# Reading a nanobody interface with a DUF11 domain

The surface in question is formed by two neighboring β-strands, one beginning near the target's N terminus, and the alanine-rich loops beside them. It offers mostly small or aliphatic side chains and exposed backbone. The target is a DUF11 domain-containing protein from an unclassified Novosphingobium, possibly just one domain of it. All structures here are models, and every binding outcome is predicted from them rather than measured.

Target: MLAAALSATKTSRVISDPVNGTTNPKMIPGATIEYCIAVSNAAGSAAATSVAVNDPLPANLTFDAGFGVKTNGSVVSGVCQADGTGVGDFTSNTVTGTIASVAASETKTLVFRASIN

Starting nanobody: QVQLVESGGGSVQAGGSLRLSCAASGNTSSIKVMGWFRQGPGKEREGVASILRDPVLLYYTDSVKGRFTISQDNAKNTIYLQMNSLKPEDTAMYFCAGGDRKTIPVEDVSLYAYWGRGTQVTVSS

The two are predicted to dock like this:
């Protein structure tokens, strides 16, 4: 019996900070951080559909509504891309999104940004 | 050592609601994924809903989407299954399961290391 076998990782990178701009930015107050949740489905598995992601935002971060929540993005050479065309949401201090399908051996991403208070 | 204990099962009429709880005790930090499975009369055990605990990833089998909601309470080491709009076909023994890998093995019971004894849910027409 084939079934989906899903895993997820969450990574981050600093986009900019108020002191250094985009040049070697640091995790300091006012910095903008990009978060990526990568959802993978194992080789030889059935495709997974309508996969829900919920990521509560810590109190020390402020959600970047201008960037929003981008779903159904990709990973290229191990690097998370902000190329998703799906739209997630931010409600009740929680980032949410649905990934429509993750095929066997596929990875799809949910990406959002927040600033450090 | 991890112990899982389900509660909240019972009998309801079709259209009703029940909320199941699964309390984890012991080395709960080793639990990375939790889920609900069910086994109805004459049927194989099937997955119902699963939650990867960090980052939070939720998965539901098609037959319960829109009716059941899995959630967690970190302070109590407990997950819940809110079951609304219950149907006679939901009648089953419901089992809580926990795994020590950051994977949701939809339907694959062999990847869940810890199991509760189950709680019976009976939905009459």
């Amino acid at each position: 019996m084939l079934a989906a076998a899903l895993s997820a990782t969450k990574t981050s990178r600093v986009i900019s900070d108020p002191v250094n701009g985009t040049t070697n930015p640091k995790m300091i107050p006012g910095a903008t951080i990009e978060y990526c949740i990568a959802v993978s489905n194992a080789a030889g598995s059935a495709a997974a559909t309508s996969v829900a992601v919920n990521d509560p935002l810590p109190a020390n971060l402020t959600f970047d509504a201008g960037f929003g929540v981008k779903t159904n993005g990709s990973v290229v050479s191990g690097v998370c891309q902000a190329d998703g065309t799906g739209v997630g949401d931010f409600t009740s201090n929680t980032v949410t999104g649905t990934i429509a399908s993750v095929a066997a051996s596929e990875t799809k991403t949910l990406v959002f940004r927040a600033s450090i208070n | 050592q991890v112990q899982l204990v389900e509660s909240g099962g019972g009998s309801v009429q079709a259209g009703g609601s029940l909320r199941l709880s699964c309390a984890a005790s012991g080395n709960t930090s080793s639990i990375k994924v939790m889920g609900w499975f069910r086994q109805g009369p004459g049927k194989e055990r099937e997955g119902v809903a699963s939650i990867l605990r960090d980052p939070v990833l939720l998965y539901y089998t098609d037959s319960v989407k829109g009716r059941f909601t899995i959630s967690q309470d970190n302070a109590k080491n407990t997950i819940y299954l809110q079951m609304n709009s219950l149907k006679p076909e939901d009648t089953a023994m419901y089992f809580c399961a926990g795994g020590d890998r950051k994977t949701i093995p939809v339907e694959d019971v062999s990847l869940y290391a810890y199991w509760g004894r189950g709680t019976q849910v009976t939905v009459s027409s």

Numbering is sequential along each chain, not by an antibody scheme. Target residues are labelled as such, and all others belong to the nanobody. Each step modifies the current lead, the best design so far, which is initially the starting nanobody.

## CDR2 and CDR3 along the strands

Problem 1. What happens with P55→F in CDR2, plus T103→F and V106→Y in CDR3?

Solution. The variant scores far below the current lead. P55 originally rests against target A8, K10 and I37, T103 against target A5, and V106 against target A4. With three aromatic rings added, no reliable pose emerges, perhaps because these sites lack room.

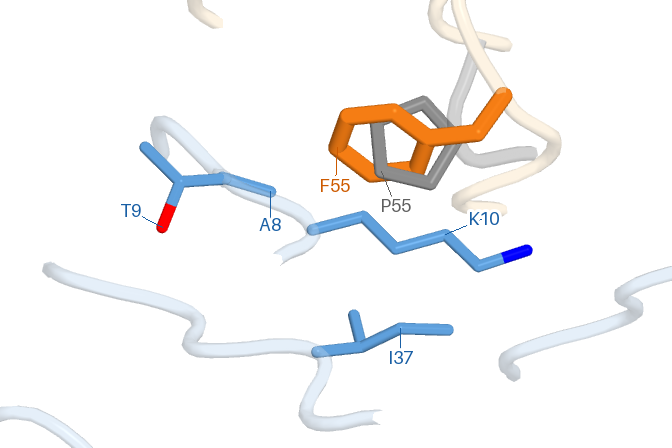
P55→F beside target A8, T9, K10 and I37, with the old side chain gray, the new one orange and target residues blue. Throughout, dashed lines are the polar contacts of just the one model drawn; the description keeps to bonds found in a majority of the models.

Problem 2. How do V56→Y in CDR2 and E107→V in CDR3 fare?

Solution. The calculation disfavors them. V56 lies against target N54 and shares a backbone hydrogen bond with it, while E107 meets target A3. The variant cannot be placed confidently, so the responsible substitution is unknown.

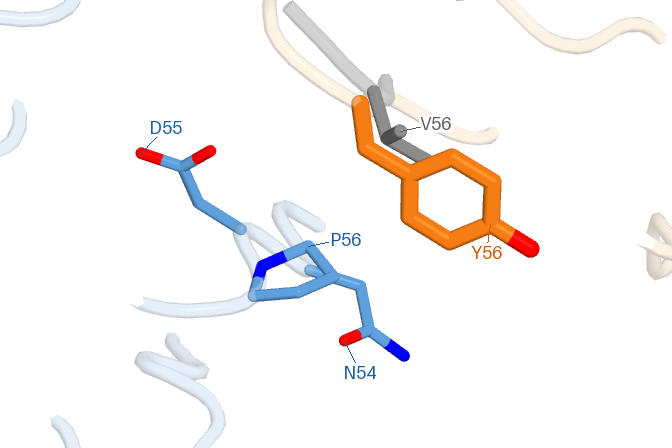
V56→Y with target N54, D55 and P56.

Problem 3. What follows from T103→I and E107→N, both in CDR3?

Solution. They are predicted to improve binding, and the variant becomes the current lead. I103 keeps threonine's contact with target A5, whereas N107 only grazes target A3. Exchanging a hydroxyl for hydrocarbon and removing a charge may both suit these alanines, but their contributions cannot be separated.

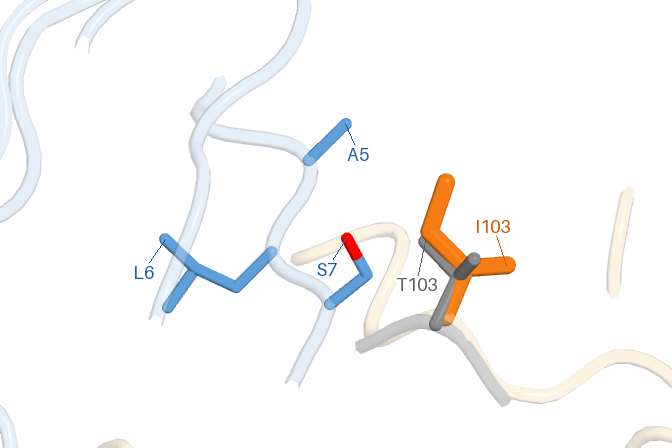
T103→I with target A5, L6 and S7.

## CDR3 and the interface margins

Problem 4. What about R53→L in CDR2, with V109→L and S110→E in CDR3?

Solution. This design is superior by the score, and all three substitutions carry forward. None of these positions touches the target consistently, before or after, so contacts do not explain the gain. Loop shape or the more negative charge might contribute.

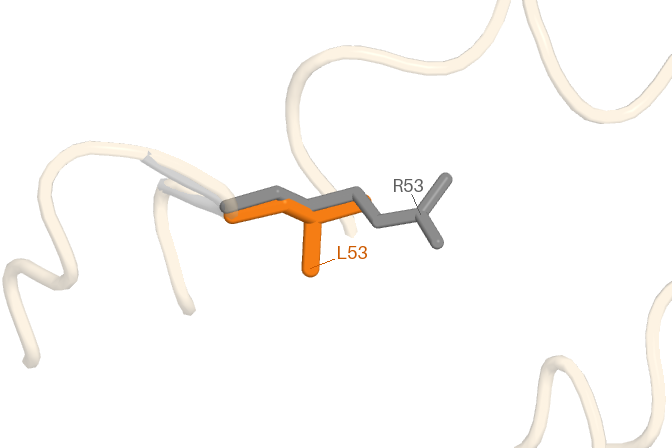
R53→L, with no target residue near enough to draw.

Problem 5. How does CDR3 respond to D100→N, K102→R and P105→N?

Solution. The combination is predicted to impair binding. Position 100 stays clear of the target. K102 brushes target S7, and R102 brushes target L6 through A8. N105 settles against target A5, which proline only skims, and N107 gains a hydrogen bond to target M1's backbone. However, Y59, framework K65 and I103 lose contact with target A48, S50 and A5, respectively, which may outweigh those gains.

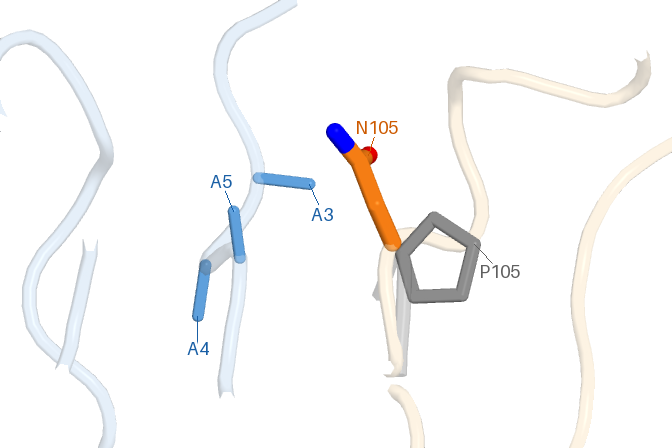
P105→N with target A3, A4 and A5.

Problem 6. And K102→R with P105→N, leaving D100 intact?

Solution. This too scores below the current lead. R102 again makes only glancing contacts, and N105 rests on target A5. Y59 trades target A48 for target A4, while P55 leaves target T9 and K65 leaves target S50. The setback therefore does not require D100→N.

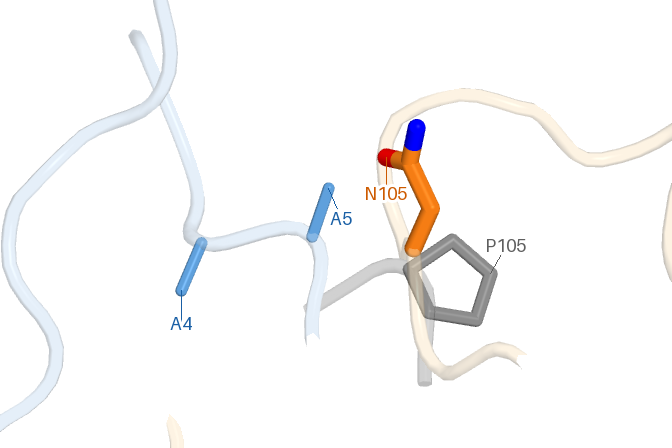
P105→N with target A4 and A5.

Problem 7. What results from pairing K102→R with V106→L?

Solution. The calculation strongly disfavors the pair. R102 remains peripheral. L106 merely grazes target A4, losing valine's packing and backbone hydrogen bond there, while L52 gains contact with target A8 and Y59 with target V51. These shifts do not clearly explain so large a drop.

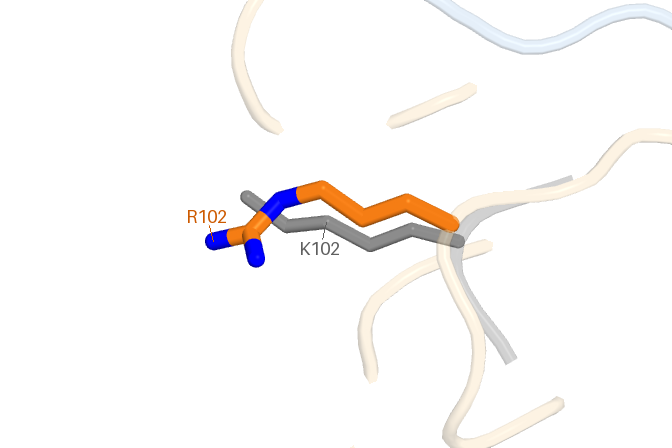
K102→R, with no target residue close enough to appear.

Problem 8. How does K102→R fare alongside D100→N?

Solution. The variant is inferior by the score. N100 stays out of contact, R102 skims target L6 through A8, and L52 gains target A8. Contacts offer little explanation. K102→R is common to these four setbacks, making it a suspect, although it is never tested alone.

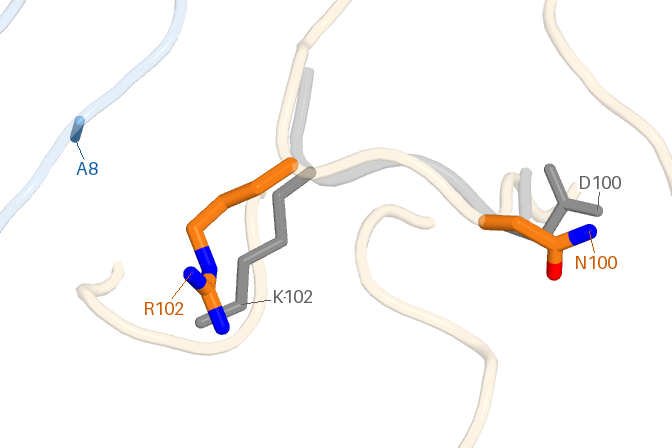
K102→R and D100→N with target A8.

## CDR2 across the strands

Problem 9. What is the effect of V56→Q, L57→W and L58→V?

Solution. They are predicted to be severely damaging. In the current lead, V56 and L58 pair backbone to backbone with target N54 and A52, while L57 nestles among target L6, V39 and V51. The variant has no dependable pose. Tryptophan may overfill that hydrophobic patch and disturb the pairing on either side.

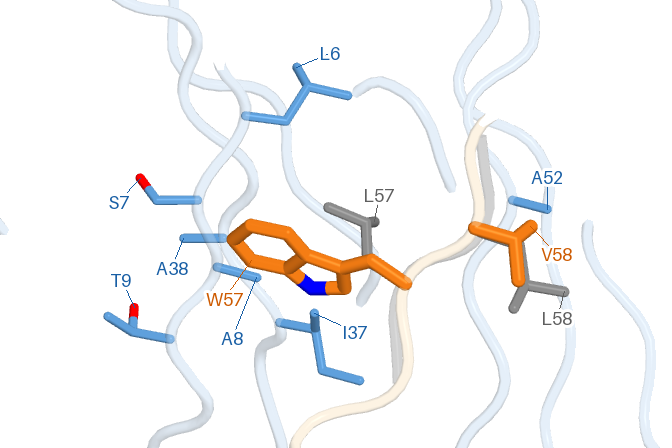
L57→W and L58→V, overlaid on the earlier pose, with target L6 through T9, I37, A38 and A52.

Problem 10. What about V56→A, L58→F and Y59→G?

Solution. The design falls far below the current lead in score, and its placement is uncertain. Alanine offers target N54 less surface, phenylalanine adds bulk beside target A52, and glycine removes the ring that contacts target L6 and A48. Alanine and glycine also favor strands less than the residues they replace, which could loosen the pairing.

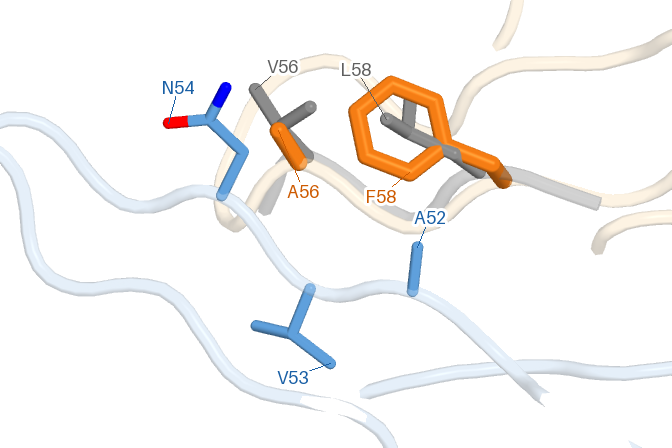
L58→F and V56→A with target A52, V53 and N54.

Problem 11. How do L57→F and L58→K fare with K102→D in CDR3?

Solution. Predicted binding is greatly impaired. A rigid ring replaces the leucine among target L6, V39 and V51, a charge arrives beside target A52, and the charge near target S7 reverses. Any of these could matter, and the model settles on no trustworthy arrangement.

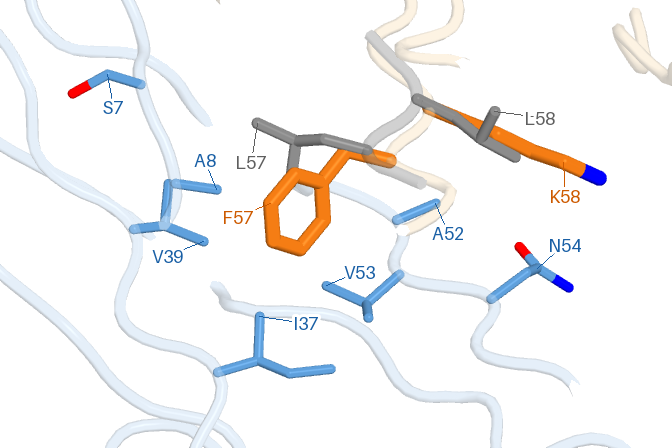
L57→F and L58→K with target S7, A8, I37, V39 and A52 through N54.

Problem 12. What follows from P55→M and Y59→K?

Solution. Together they are heavily disfavored by the calculation, which leaves the pose unresolved. In the current lead, P55 covers target A8, T9 and K10, and Y59 covers target L6 and A48. Flexible replacements may sacrifice both proline's restraint on the loop and tyrosine's broad packing face.

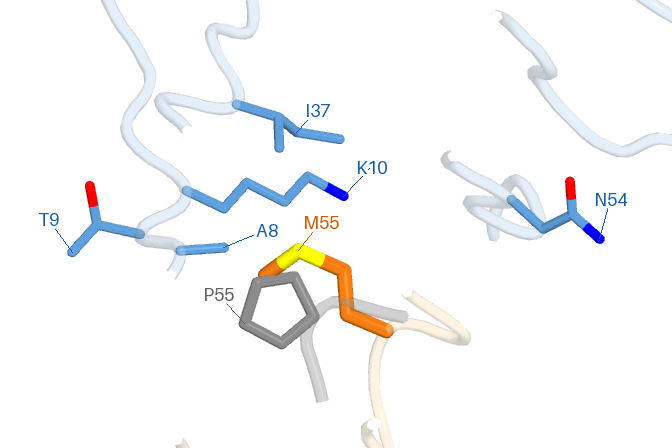
P55→M with target A8, T9, K10, I37 and N54.

Problem 13. What happens with L52→V and Y59→W, plus N107→T in CDR3?

Solution. The result is far inferior by the score. L52 and N107 only brush target A8 and A3, so enlarging Y59 against target L6 and A48 is a plausible cause. Without a credible pose, that remains a guess.

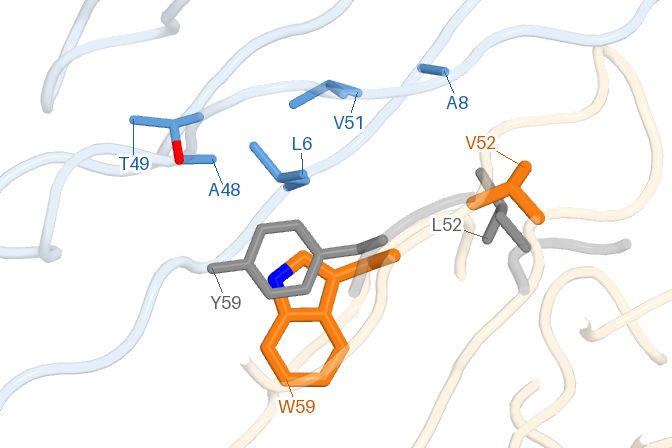
Y59→W and L52→V with target L6, A8, A48, T49 and V51.

Problem 14. How do L52→T and L57→A combine with I103→F in CDR3?

Solution. The predicted damage is large, and no convincing complex forms in the model. Alanine probably underfills leucine's site among target L6, V39 and V51. Threonine also adds polarity near target A8, and phenylalanine may crowd target A5.

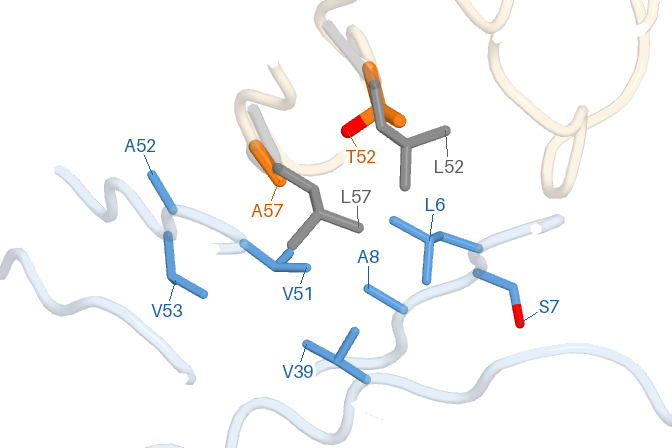
L57→A and L52→T, superimposed on the earlier pose, with target L6 through A8, V39 and V51 through V53.

## CDR3 and the target's N-terminal segment

Problem 15. What results from I103→T and P105→K, with Y59→L in CDR2?

Solution. The variant scores below the current lead. L59 keeps target L6 but exchanges target A48 for target V51. T103 leaves target A5 and only skims target L6 and S7, while K105 takes up target A5 and I104 gains packing on target L6. V106 loses its hydrogen bond and packing with target A4, and K65 leaves target S50. CDR3 appears to shift, but no single substitution can be blamed.

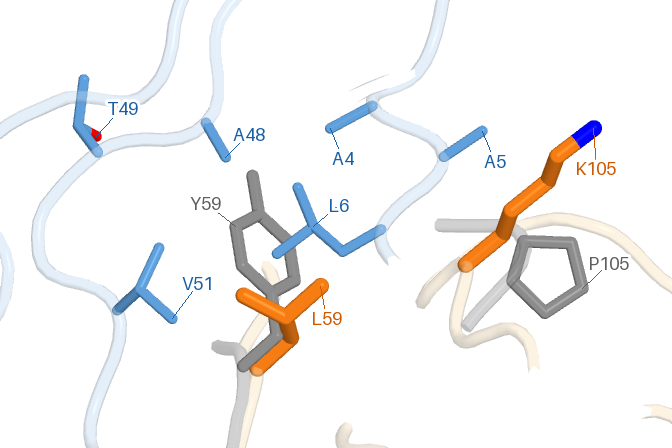
Y59→L and P105→K with target A4 through L6, A48, T49 and V51.

Problem 16. What about V106→L with A113→P, both in CDR3?

Solution. They are predicted to impair binding. L106 again gives up valine's hold on target A4, and Y59 gains target V51. Neither A113 nor P113 steadily touches the target, so any cost of the proline is presumably indirect, perhaps through loop shape.

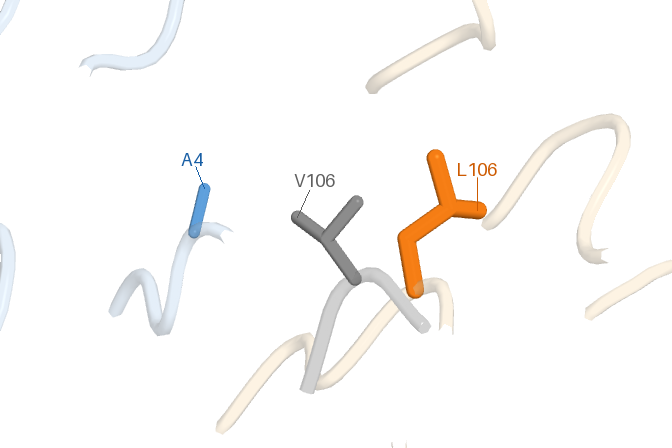
V106→L with target A4.

Problem 17. What happens when P105→N accompanies V106→L?

Solution. The pair is predicted to improve binding greatly and gives the new lead. N105 rests on target A5, closer than proline's passing contact, although L106 still only grazes target A4. Y59 gains target A4 and V51, N107 closes onto target A3, and K65 loses its packing on target S50. Both substitutions appear earlier in disfavored combinations. Removing proline may let the loop accommodate leucine, or their earlier partners may mask a benefit. Neither is tested alone.

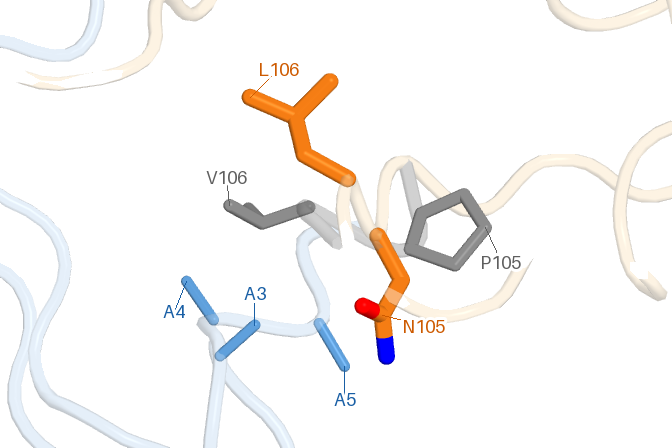
P105→N and V106→L with target A3, A4 and A5.

## The complete interface

The design from step 17 is the best overall and scores far above the start, with a confidently modelled interface. It carries R53→L, T103→I, P105→N, V106→L, E107→N, V109→L and S110→E.

Final nanobody: QVQLVESGGGSVQAGGSLRLSCAASGNTSSIKVMGWFRQGPGKEREGVASILLDPVLLYYTDSVKGRFTISQDNAKNTIYLQMNSLKPEDTAMYFCAGGDRKIINLNDLELYAYWGRGTQVTVSS

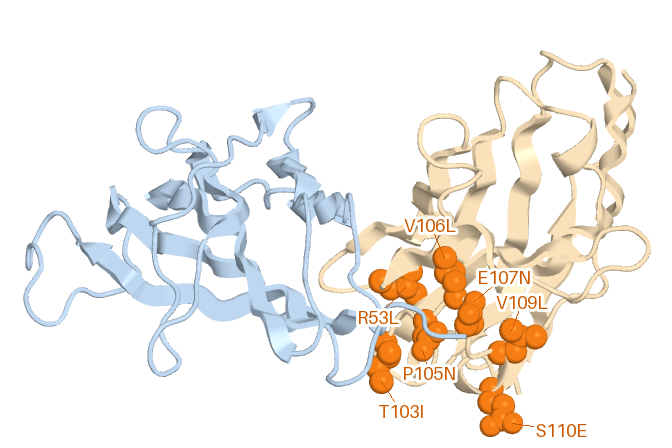
The whole final complex, with the target pale blue, the nanobody pale orange and side chains that differ from the start as orange spheres.

The predictions favor backbone pairing supported by closely fitted hydrophobic side chains. In CDR2, V56 and L58 pair with target N54 and A52. Compact P55 covers target A8, T9 and I37, aliphatic L57 fits among target A8, V39, V51 and V53, and the Y59 ring spans target A4, L6, A48 and V51. Framework K65 adds hydrogen bonding to target T49.

In CDR3, I104 pairs with the backbone of target L6. The favored design places aliphatic I103 and neutral N105 against target A5, and neutral N107 against target A3. Leucine at 106 is favored only alongside N105, and the backbone bond from position 106 to target A4 is dispensable in that setting.

The calculations argue against enlarging, trimming or charging positions 55 through 59, placing aromatics at 103 or 106, and replacing K102. Because every substitution is tested with others, these cautions apply most firmly to the combinations described.